# Changing a minibinder against a staphylococcal bacteriocin

The starting design was an 83-residue, four-helix minibinder set against a bacteriocin from Staphylococcus. Every structure and binding effect described here was computed, not measured.

Target: MKKIIFSSVILSAGIFGLSYFSFSNAQNHILGGEENLDNYNGIKQSNTTDNIYTRAITSGYAGGGFWIRGTRGNLAISEYKHYKRQGKASVINNRGNFNDGGWRSKGVFSKARVKKTLTGNKAFYDYR

Starting design: DSESKRNIIYFLMLREILRRVDDPKHQEELQEIMKKFRSADPKERKNYVKEAAKILKKDNPKAGRKLMKKFEEMLKMFAKEKQ

The predicted pose of the binder on its target:
């Protein structure tokens, strides 16, 4: 428990700092975003399977594309398509296992999934 | 565990390096490094981060120095947890 909490805190702080520097260099050819998926996995989410009150999947507009991310069964997922550019989705878990869906043409979903961990799953999207 | 934490940091560093380079040739080199990183033994992944950092330094030396400083700071934090 404490190791997981500390790892999540350190990872968030590092990501925040690195993302801040990346954001300051807005002329970079590849842009994107990320989201920690802990709110999708918690004991706080759902008490039953007969409704969609769990925040298992979130989708919507992101950076000129459509981004789907969250958890589905025992998987953490990221799926992204960009409307005008190439897009790529990635996901990593708290054991350092990761996958990406590769760069896909505009309008085509890049899809990534990894076996989720209890905490520390993170989804990413990139476009170029 | 500390190996897992280090590998998460290595991945995040590679992703941030890739996002900061502007030269398409350097982007291609970094994507090849990311493929090798993904398939590499976790204990060997640090070397691919070092390769990527060299490419960033050629592409944007100021950004490369700042990123490497942050990388070193994060690794020192995890070295304390190794004990």
């Amino acid at each position: 428990m404490k190791k997981i909490i500390f790892s999540s805190v350190i990872l968030s702080a590092g990501i925040f700092g690195l993302s801040y520097f990346s954001f300051s260099n807005a002329q970079n050819h590849i842009l994107g975003g990320e989201e920690n998926l802990d709110n999708y996995n918690g004991i706080k989410q759902s008490n039953t399977t007969d409704n969609i009150y769990t925040r298992a999947i979130t989708s919507g507009y992101a950076g000129g594309g459509f981004w789907i991310r969250g958890t589905r069964g025992n998987l953490a997922i990221s799926e992204y398509k960009h409307y005008k550019r190439q897009g790529k989705a990635s996901v990593i878990n708290n054991r350092g296992n990761f996958n990406d869906g590769g760069w896909r043409s505009k309008g085509v979903f890049s899809k990534a999934r990894v076996k989720k961990t209890l905490t520390g799953n993170k989804a990413f999207y990139d476009y170029r | 565990d500390s190996e897992s934490k280090r590998n998460i940091i290595y991945f995040l560093m590679l992703r941030e390096i890739l996002r900061r380079v502007d030269d398409p040739k350097h982007q291609e080199e970094l994507q090849e490094i990311m493929k090798k990183f993904r398939s590499a033994d976790p204990k060997e992944r640090k070397n691919y981060v070092k390769e990527a950092a060299k490419i960033l330094k050629k592409d944007n030396p100021k950004a490369g120095r700042k990123l490497m400083k942050k990388f070193e700071e994060m690794l020192k934090m995890f070295a304390k947890e190794k004990q």

Helix 1 lay across the target's strands, with binder Phe11 against target Ile92, Phe98 and Phe124, and binder Arg15 forming salt bridges to target Glu34 and Asp126. Helix 2 also covered target Phe98, while helix 4 met a hydrophobic stretch from target Ile10 to Phe21.

## Round 1: Arg45→Tyr + Phe78→Asp

Binder Arg45 grazed target Gly96 and Phe98, and binder Phe78 rested on target Ile10. With tyrosine and aspartate swapped in, the design ended up a weaker predicted binder and was dropped. No reliable pose emerged, though a charge beside Ile10 may have been costly.

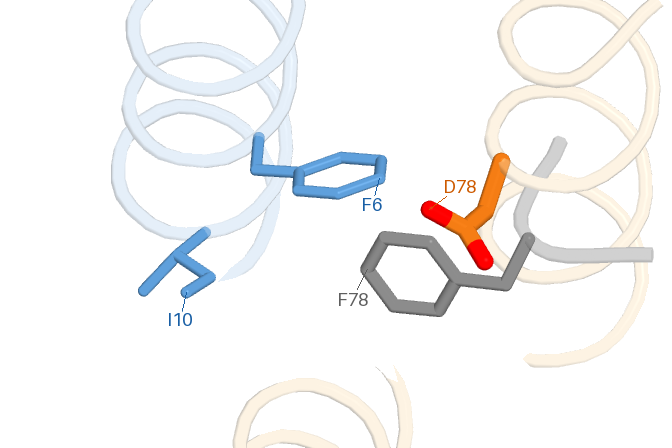
Phe78→Asp near target Phe6 and Ile10, with the old side chain gray, the new one orange and target residues blue. In every panel, a dashed line is a polar contact in that particular model; some don't hold up in repeat predictions, and the text doesn't count them.

## Round 2: Arg38→Lys + Phe78→Ile

Binder Arg38 lay against target Phe98 and hydrogen-bonded to Asn99, while binder Phe78 touched target Ile10. The changes left predicted affinity about the same, so the starting design stayed. Lysine, also long and positive, reproduced arginine's contacts, while isoleucine found no steady partner.

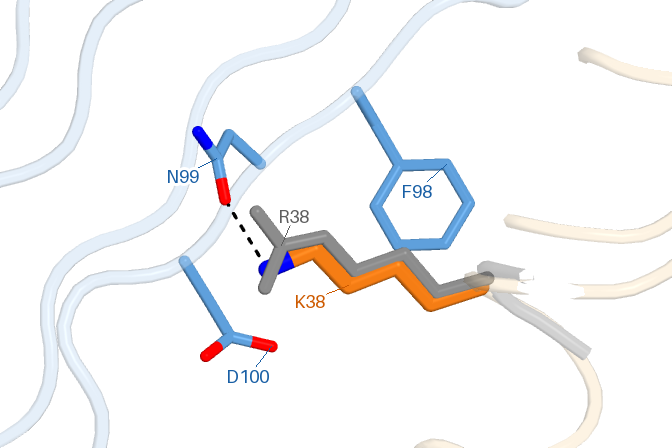
Arg38→Lys beside target Phe98, Asn99 and Asp100.

## Round 3: Leu67→Met + Glu81→Asp

Binder Leu67 brushed target Leu18, and binder Glu81 leaned on target Ile10. Swapping in methionine and aspartate left a roughly equal predicted binder, which was not kept. The pose shifted, methionine grazed target Tyr20 and the shorter aspartate lost Ile10, suggesting that contact mattered little.

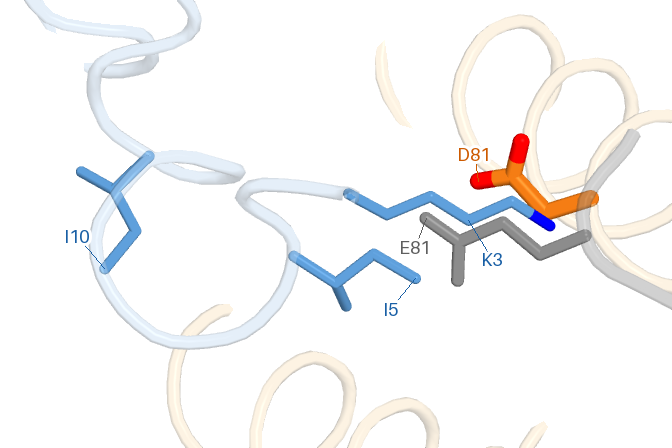
Glu81→Asp near target Lys3, Ile5 and Ile10.

## Round 4: Phe37→Met + Ala63→Val

Binder Phe37 sat against target Phe98, while Ala63 on helix 4 had no steady contact. Following the changes, predicted binding was enhanced, and this became the best design so far.

Methionine still met Phe98, valine grazed target Asn25, and binder Gln31 gained a hydrogen bond to target Asp100. A flexible chain replacing a rigid ring may have helped helix 2 settle, but neither change was tested alone.

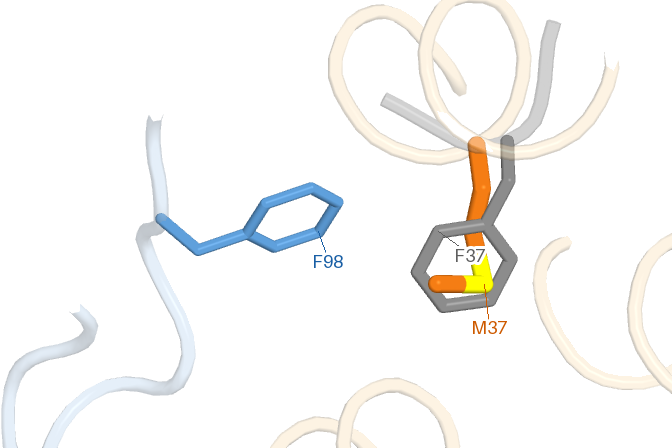
Phe37→Met beside target Phe98.

## Round 5: Arg20→Gln + Lys66→Gln

Binder Arg20 hydrogen-bonded to the target's Leu18 backbone and touched its Phe21 and Ser22; binder Lys66 had no steady partner by now. With two glutamines, the design ended up a stronger predicted binder, and both were carried forward.

Gln20 met target Phe23, and Gln66 met target Phe21. Neutral amides plausibly suited this aromatic stretch better than positive charges.

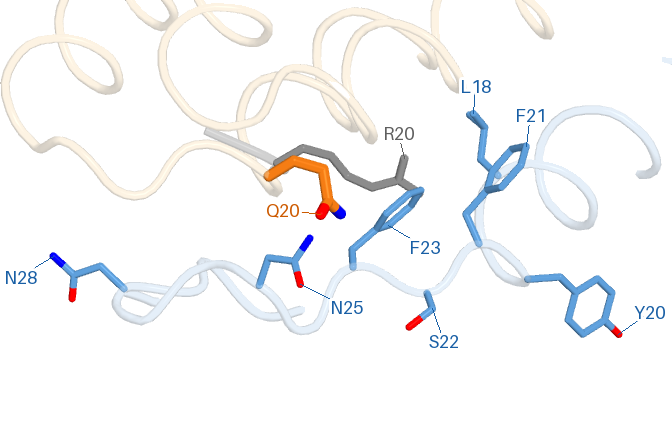
Arg20→Gln near target Leu18, Phe21, Ser22 and Phe23.

## Round 6: Asp22→Tyr + Gln27→Trp

Binder Asp22 touched target Ala26 and made a backbone hydrogen bond with Asn28; binder Gln27 rested on target Ile30. The changes decreased predicted affinity and were discarded. Tyrosine reached target His29 and tryptophan covered target Ile30 and Arg128, but the pose moved and helix 4 lost contacts, perhaps to accommodate the rings.

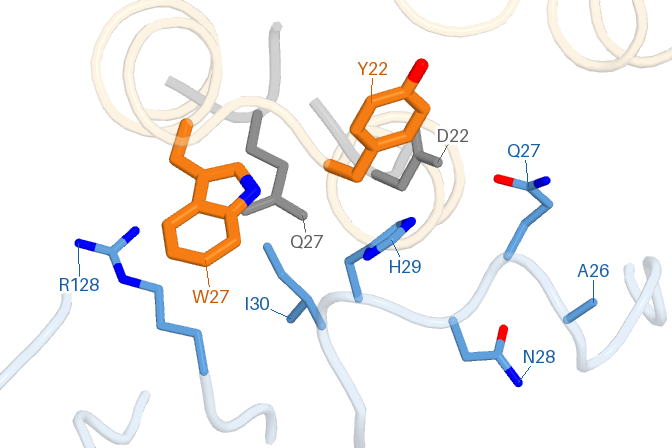
Asp22→Tyr + Gln27→Trp near target Ala26, His29, Ile30 and Arg128.

## Round 7: Arg15→Tyr + Leu67→Asn

Binder Arg15 paired with target Asp126, lay on Phe124 and hydrogen-bonded to the Gly33 and Tyr125 backbones. Binder Leu67 skimmed target Leu18. Swapping in tyrosine and asparagine left a far weaker predicted binder without a dependable pose. Tyrosine lacks arginine's charge and multiple hydrogen-bond donors, a likely cause.

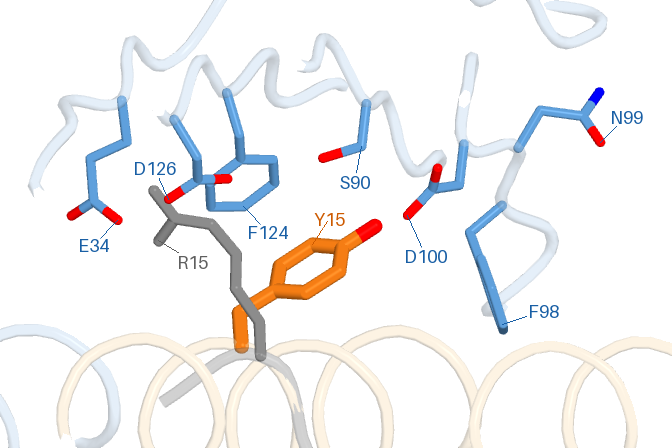
Arg15→Tyr laid onto the earlier pose, near target Glu34, Phe124 and Asp126.

## Round 8: Leu12→Ala + Gln31→Gly

Binder Leu12 nestled against target Ile15 and Phe124. Binder Gln31 hydrogen-bonded to target Lys88 and Asp100 and touched Trp103. Following both truncations, predicted binding was sharply reduced. Neither position held a steady contact and the binder shifted, probably from losing hydrophobic packing and polar bonds together.

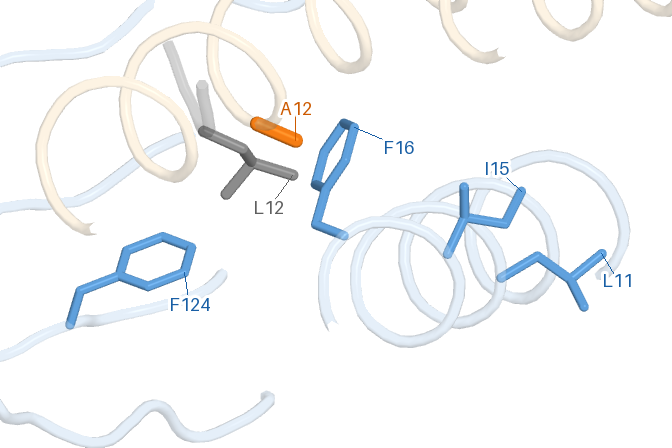
Leu12→Ala near target Leu11, Ile15 and Phe124.

## Round 9: Asn7→Ser + Arg15→Glu

Binder Asn7 just reached target Gly96, while binder Arg15 held its network around target Asp126. With serine and glutamate, the design ended up a much weaker predicted binder that could not be placed reliably. Target Glu34 and Asp126 would be expected to repel glutamate, compounding the loss of arginine's bonds.

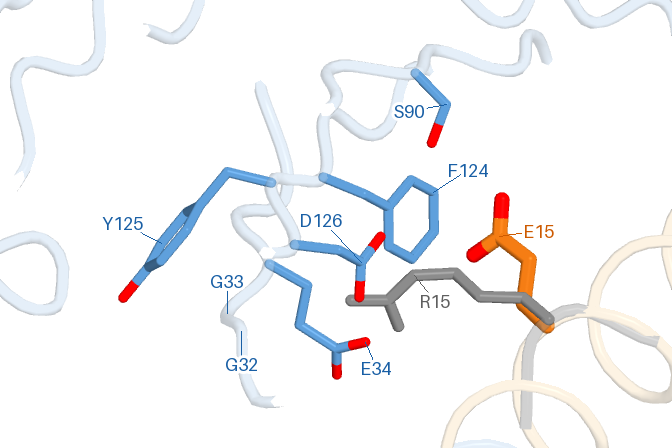
Arg15→Glu laid onto the earlier pose, near target Gly33, Glu34, Tyr125 and Asp126.

## Round 10: Gln20→Leu + Gln31→Met

Binder Gln20 touched target Phe23, and binder Gln31 bridged target Lys88 and Asp100. These hydrophobic changes greatly decreased predicted affinity, leaving the pose uncertain. Like glycine, methionine cannot replace an amide's hydrogen bonds, which may explain part of the drop.

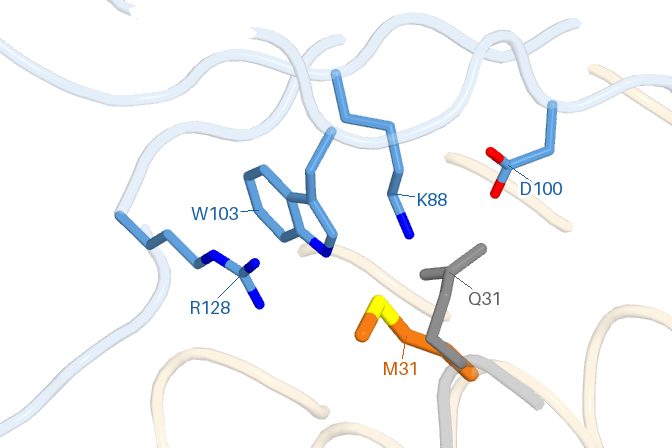
Gln31→Met laid onto the earlier pose, near target Lys88, Asp100 and Trp103.

## Round 11: Met37→Ala + Arg38→Lys

Binder Met37 and Arg38 both covered target Phe98, the arginine also hydrogen-bonding to its backbone and to target Asn99. Swapping in alanine and lysine left a far weaker predicted binder.

In a shifted pose, lysine kept Asn99 but lost the backbone bond, and alanine hardly reached Phe98. Lysine had been tolerated earlier, making alanine the likelier cause.

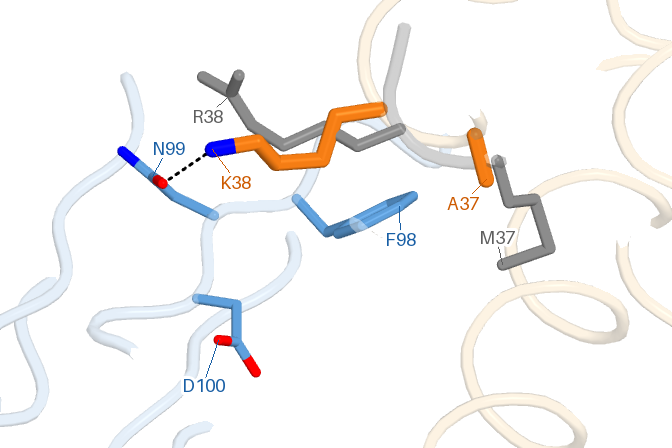
Met37→Ala + Arg38→Lys beside target Phe98, Asn99 and Asp100.

## Round 12: Phe11→Tyr + Leu18→Gln

Binder Phe11 sat among target Ile92, Phe98 and Phe124, and binder Leu18 against target Ile30. Following the changes, predicted binding was greatly reduced.

Tyrosine kept its neighbours and hydrogen-bonded to target Ser90, while glutamine traded Ile30 for a bond to target Lys88. The new bonds may not have repaid the cost of taking polar groups out of water.

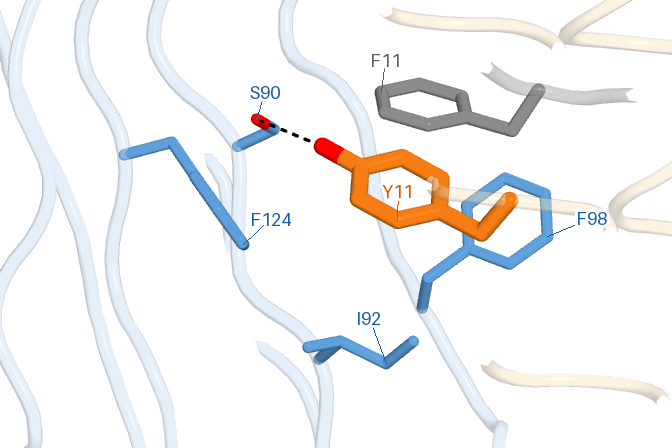
Phe11→Tyr among target Ser90, Ile92, Phe98 and Phe124.

## Round 13: Phe11→Tyr + Arg19→Ala

Binder Phe11 occupied that same hydrophobic patch, and binder Arg19 formed a salt bridge with target Asp126. With tyrosine and alanine, the design ended up a far weaker predicted binder, lacking a trustworthy pose. The repeat cast suspicion on tyrosine's hydroxyl, although losing the salt bridge could also have mattered.

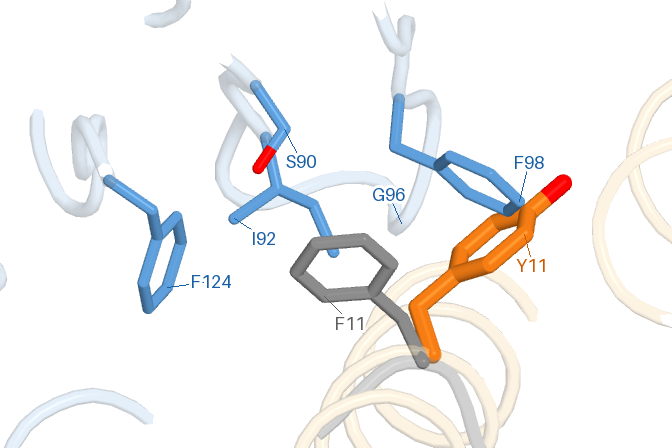
Phe11→Tyr laid onto the earlier pose, near target Ile92, Phe98 and Phe124.

## Round 14: Leu12→Phe + Val63→Leu

Binder Leu12 touched target Ile15 and Phe124, and binder Val63 now met target Phe23. Enlarging both decreased predicted affinity. Phenylalanine kept the old partners and added target Lys122, while Leu63 lost Phe23. That loss may have contributed, but the contacts gave no clear explanation.

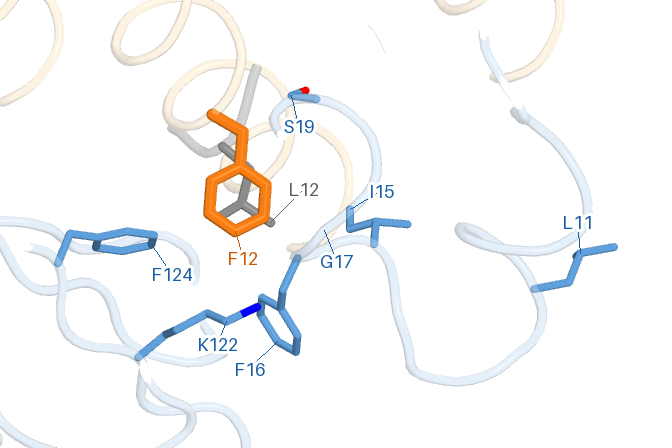
Leu12→Phe near target Ile15, Lys122 and Phe124.

## Round 15: Gln27→Tyr + Arg45→Tyr

Binder Gln27 lay on target Ile30, and binder Arg45 brushed target Gly96. Swapping in two tyrosines left a much weaker predicted binder, so round 5's remained the best design so far.

Tyr27 hydrogen-bonded to target Trp103 and Arg128, and Tyr45 to the target's Gly96 backbone. However, the pose moved and binder Arg15 lost target Gly33, suggesting the new bonds displaced more useful ones.

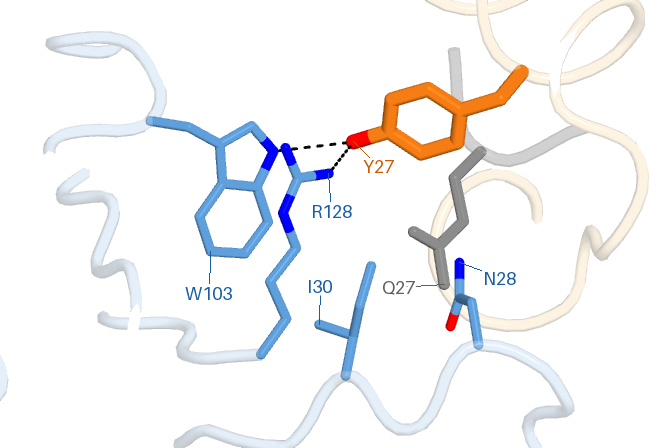
Gln27→Tyr near target Asn28, Ile30, Trp103 and Arg128.

## Round 16: Arg38→Lys + Phe78→Ile

Round 2's pair returned, with binder Arg38 on target Phe98 and Asn99, and binder Phe78 on target Ile10. Following the changes, predicted binding was enhanced, and both were carried forward.

Lysine again held Phe98 and Asn99, and isoleucine had no steady partner. Elsewhere, binder Phe11 gained target Ser90, and binder Asp22 hydrogen-bonded to target His29. The local contacts did not explain the gain, which apparently depended on the changes kept since round 2.

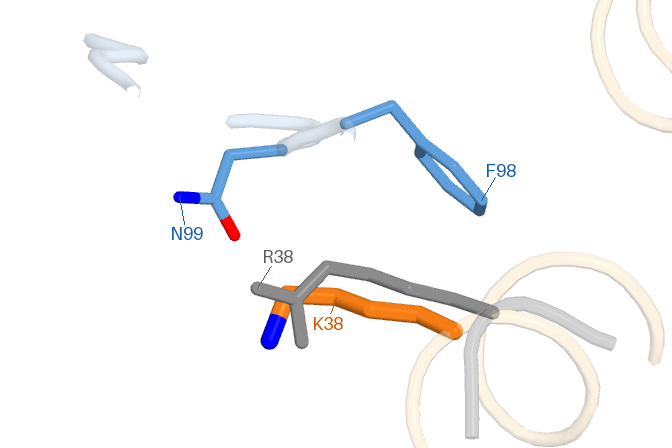
Arg38→Lys beside target Phe98 and Asn99.

## Round 17: Gln27→Arg + Met74→Arg

Binder Gln27 now touched target Ile30 and hydrogen-bonded to Arg128 and the Asn28 backbone; binder Met74 grazed target Leu11. With two arginines, the design ended up a far weaker predicted binder. The pose shifted, with Arg74 on target Gly14 and Arg27 against target Arg128, where like charges probably repelled.

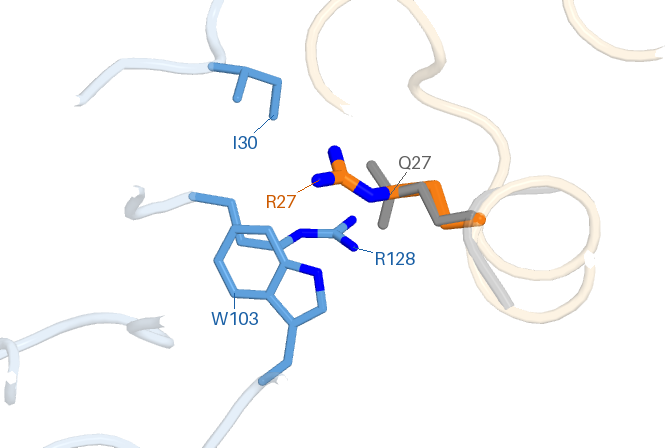
Gln27→Arg near target Ile30, Trp103 and Arg128, with the old binder laid onto the new pose.

## Round 18: Lys70→Leu + Met74→Arg

Binder Lys70 had no steady partner, and binder Met74 only skimmed target Leu11. The changes sharply decreased predicted affinity. Leucine found target Leu18 and arginine brushed target Gly14, but the binder moved and its Arg15 lost its bonds to the target's backbone, possibly the larger cost.

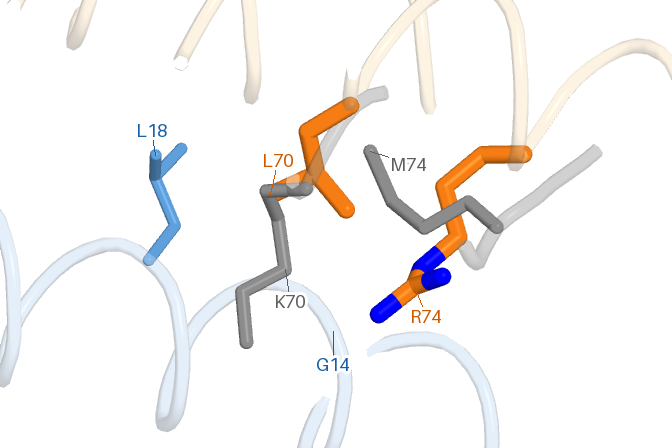
Lys70→Leu + Met74→Arg near target Gly14 and Leu18, with the old binder laid onto the new pose.

## Round 19: Asn7→Lys + Gln27→Arg

Binder Asn7 rested on target Gly96, and binder Gln27 linked target Asn28 and Arg128. Swapping in lysine and arginine left a much weaker predicted binder.

Lysine added a hydrogen bond to target Asn97, while Arg27 kept only target Ile30 in a shifted pose. Both Arg27 variants lost glutamine's hydrogen bonds, a likelier shared cause than direct repulsion.

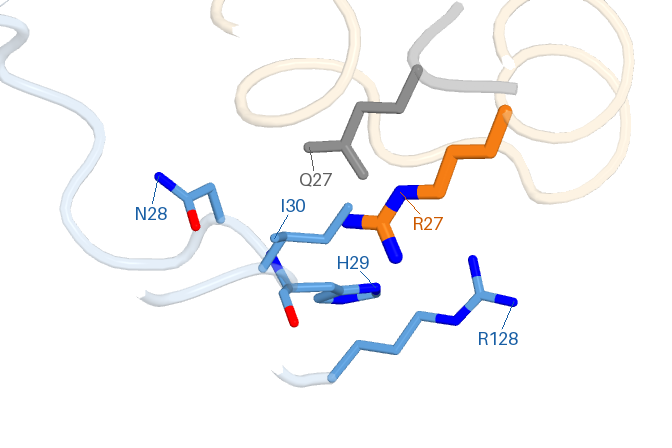
Gln27→Arg near target Asn28, His29, Ile30 and Arg128.

## What this target wants

The best design came from round 16 and was predicted to bind far better than the start. It carried Arg20→Gln + Phe37→Met + Arg38→Lys + Ala63→Val + Lys66→Gln + Phe78→Ile.

Final design: DSESKRNIIYFLMLREILRQVDDPKHQEELQEIMKKMKSADPKERKNYVKEAAKILKKDNPKVGRQLMKKFEEMLKMIAKEKQ

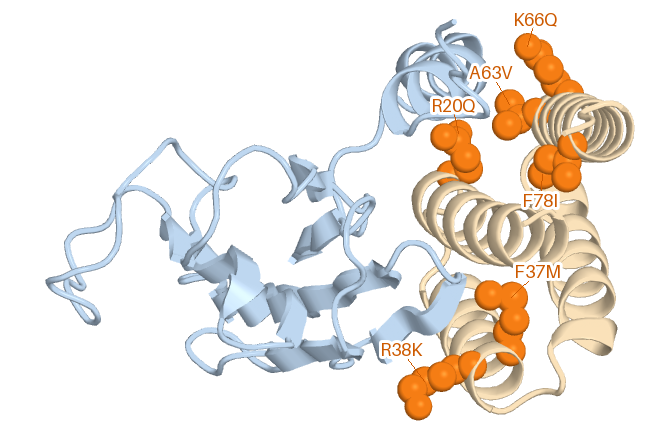
The final complex, with the target pale blue, the binder pale orange and side chains that differ from the start as orange spheres.

Because changes came in pairs, preferences at single positions are inferences. On the binder's helix 1, the predictions favored phenylalanine at 11 and leucine at 12 around target Phe124, leucine at 18 against target Ile30, and arginine at 15 to engage target Glu34, Asp126 and nearby backbone.

On helix 2, they favored glutamines at 27 and 31, whose amides both donate and accept hydrogen bonds, with methionine at 37 and lysine at 38 over target Phe98. Neutral glutamines at binder positions 20 and 66 were preferred to positive charges.

The predictions argued against replacing binder Arg15, trimming positions 12, 31 or 37, adding polarity at 11 or 18, and placing arginine at 74 or arginine or an aromatic ring at 27. They favored preserving the contacts of helices 1 and 2 over gaining new ones that moved the binder.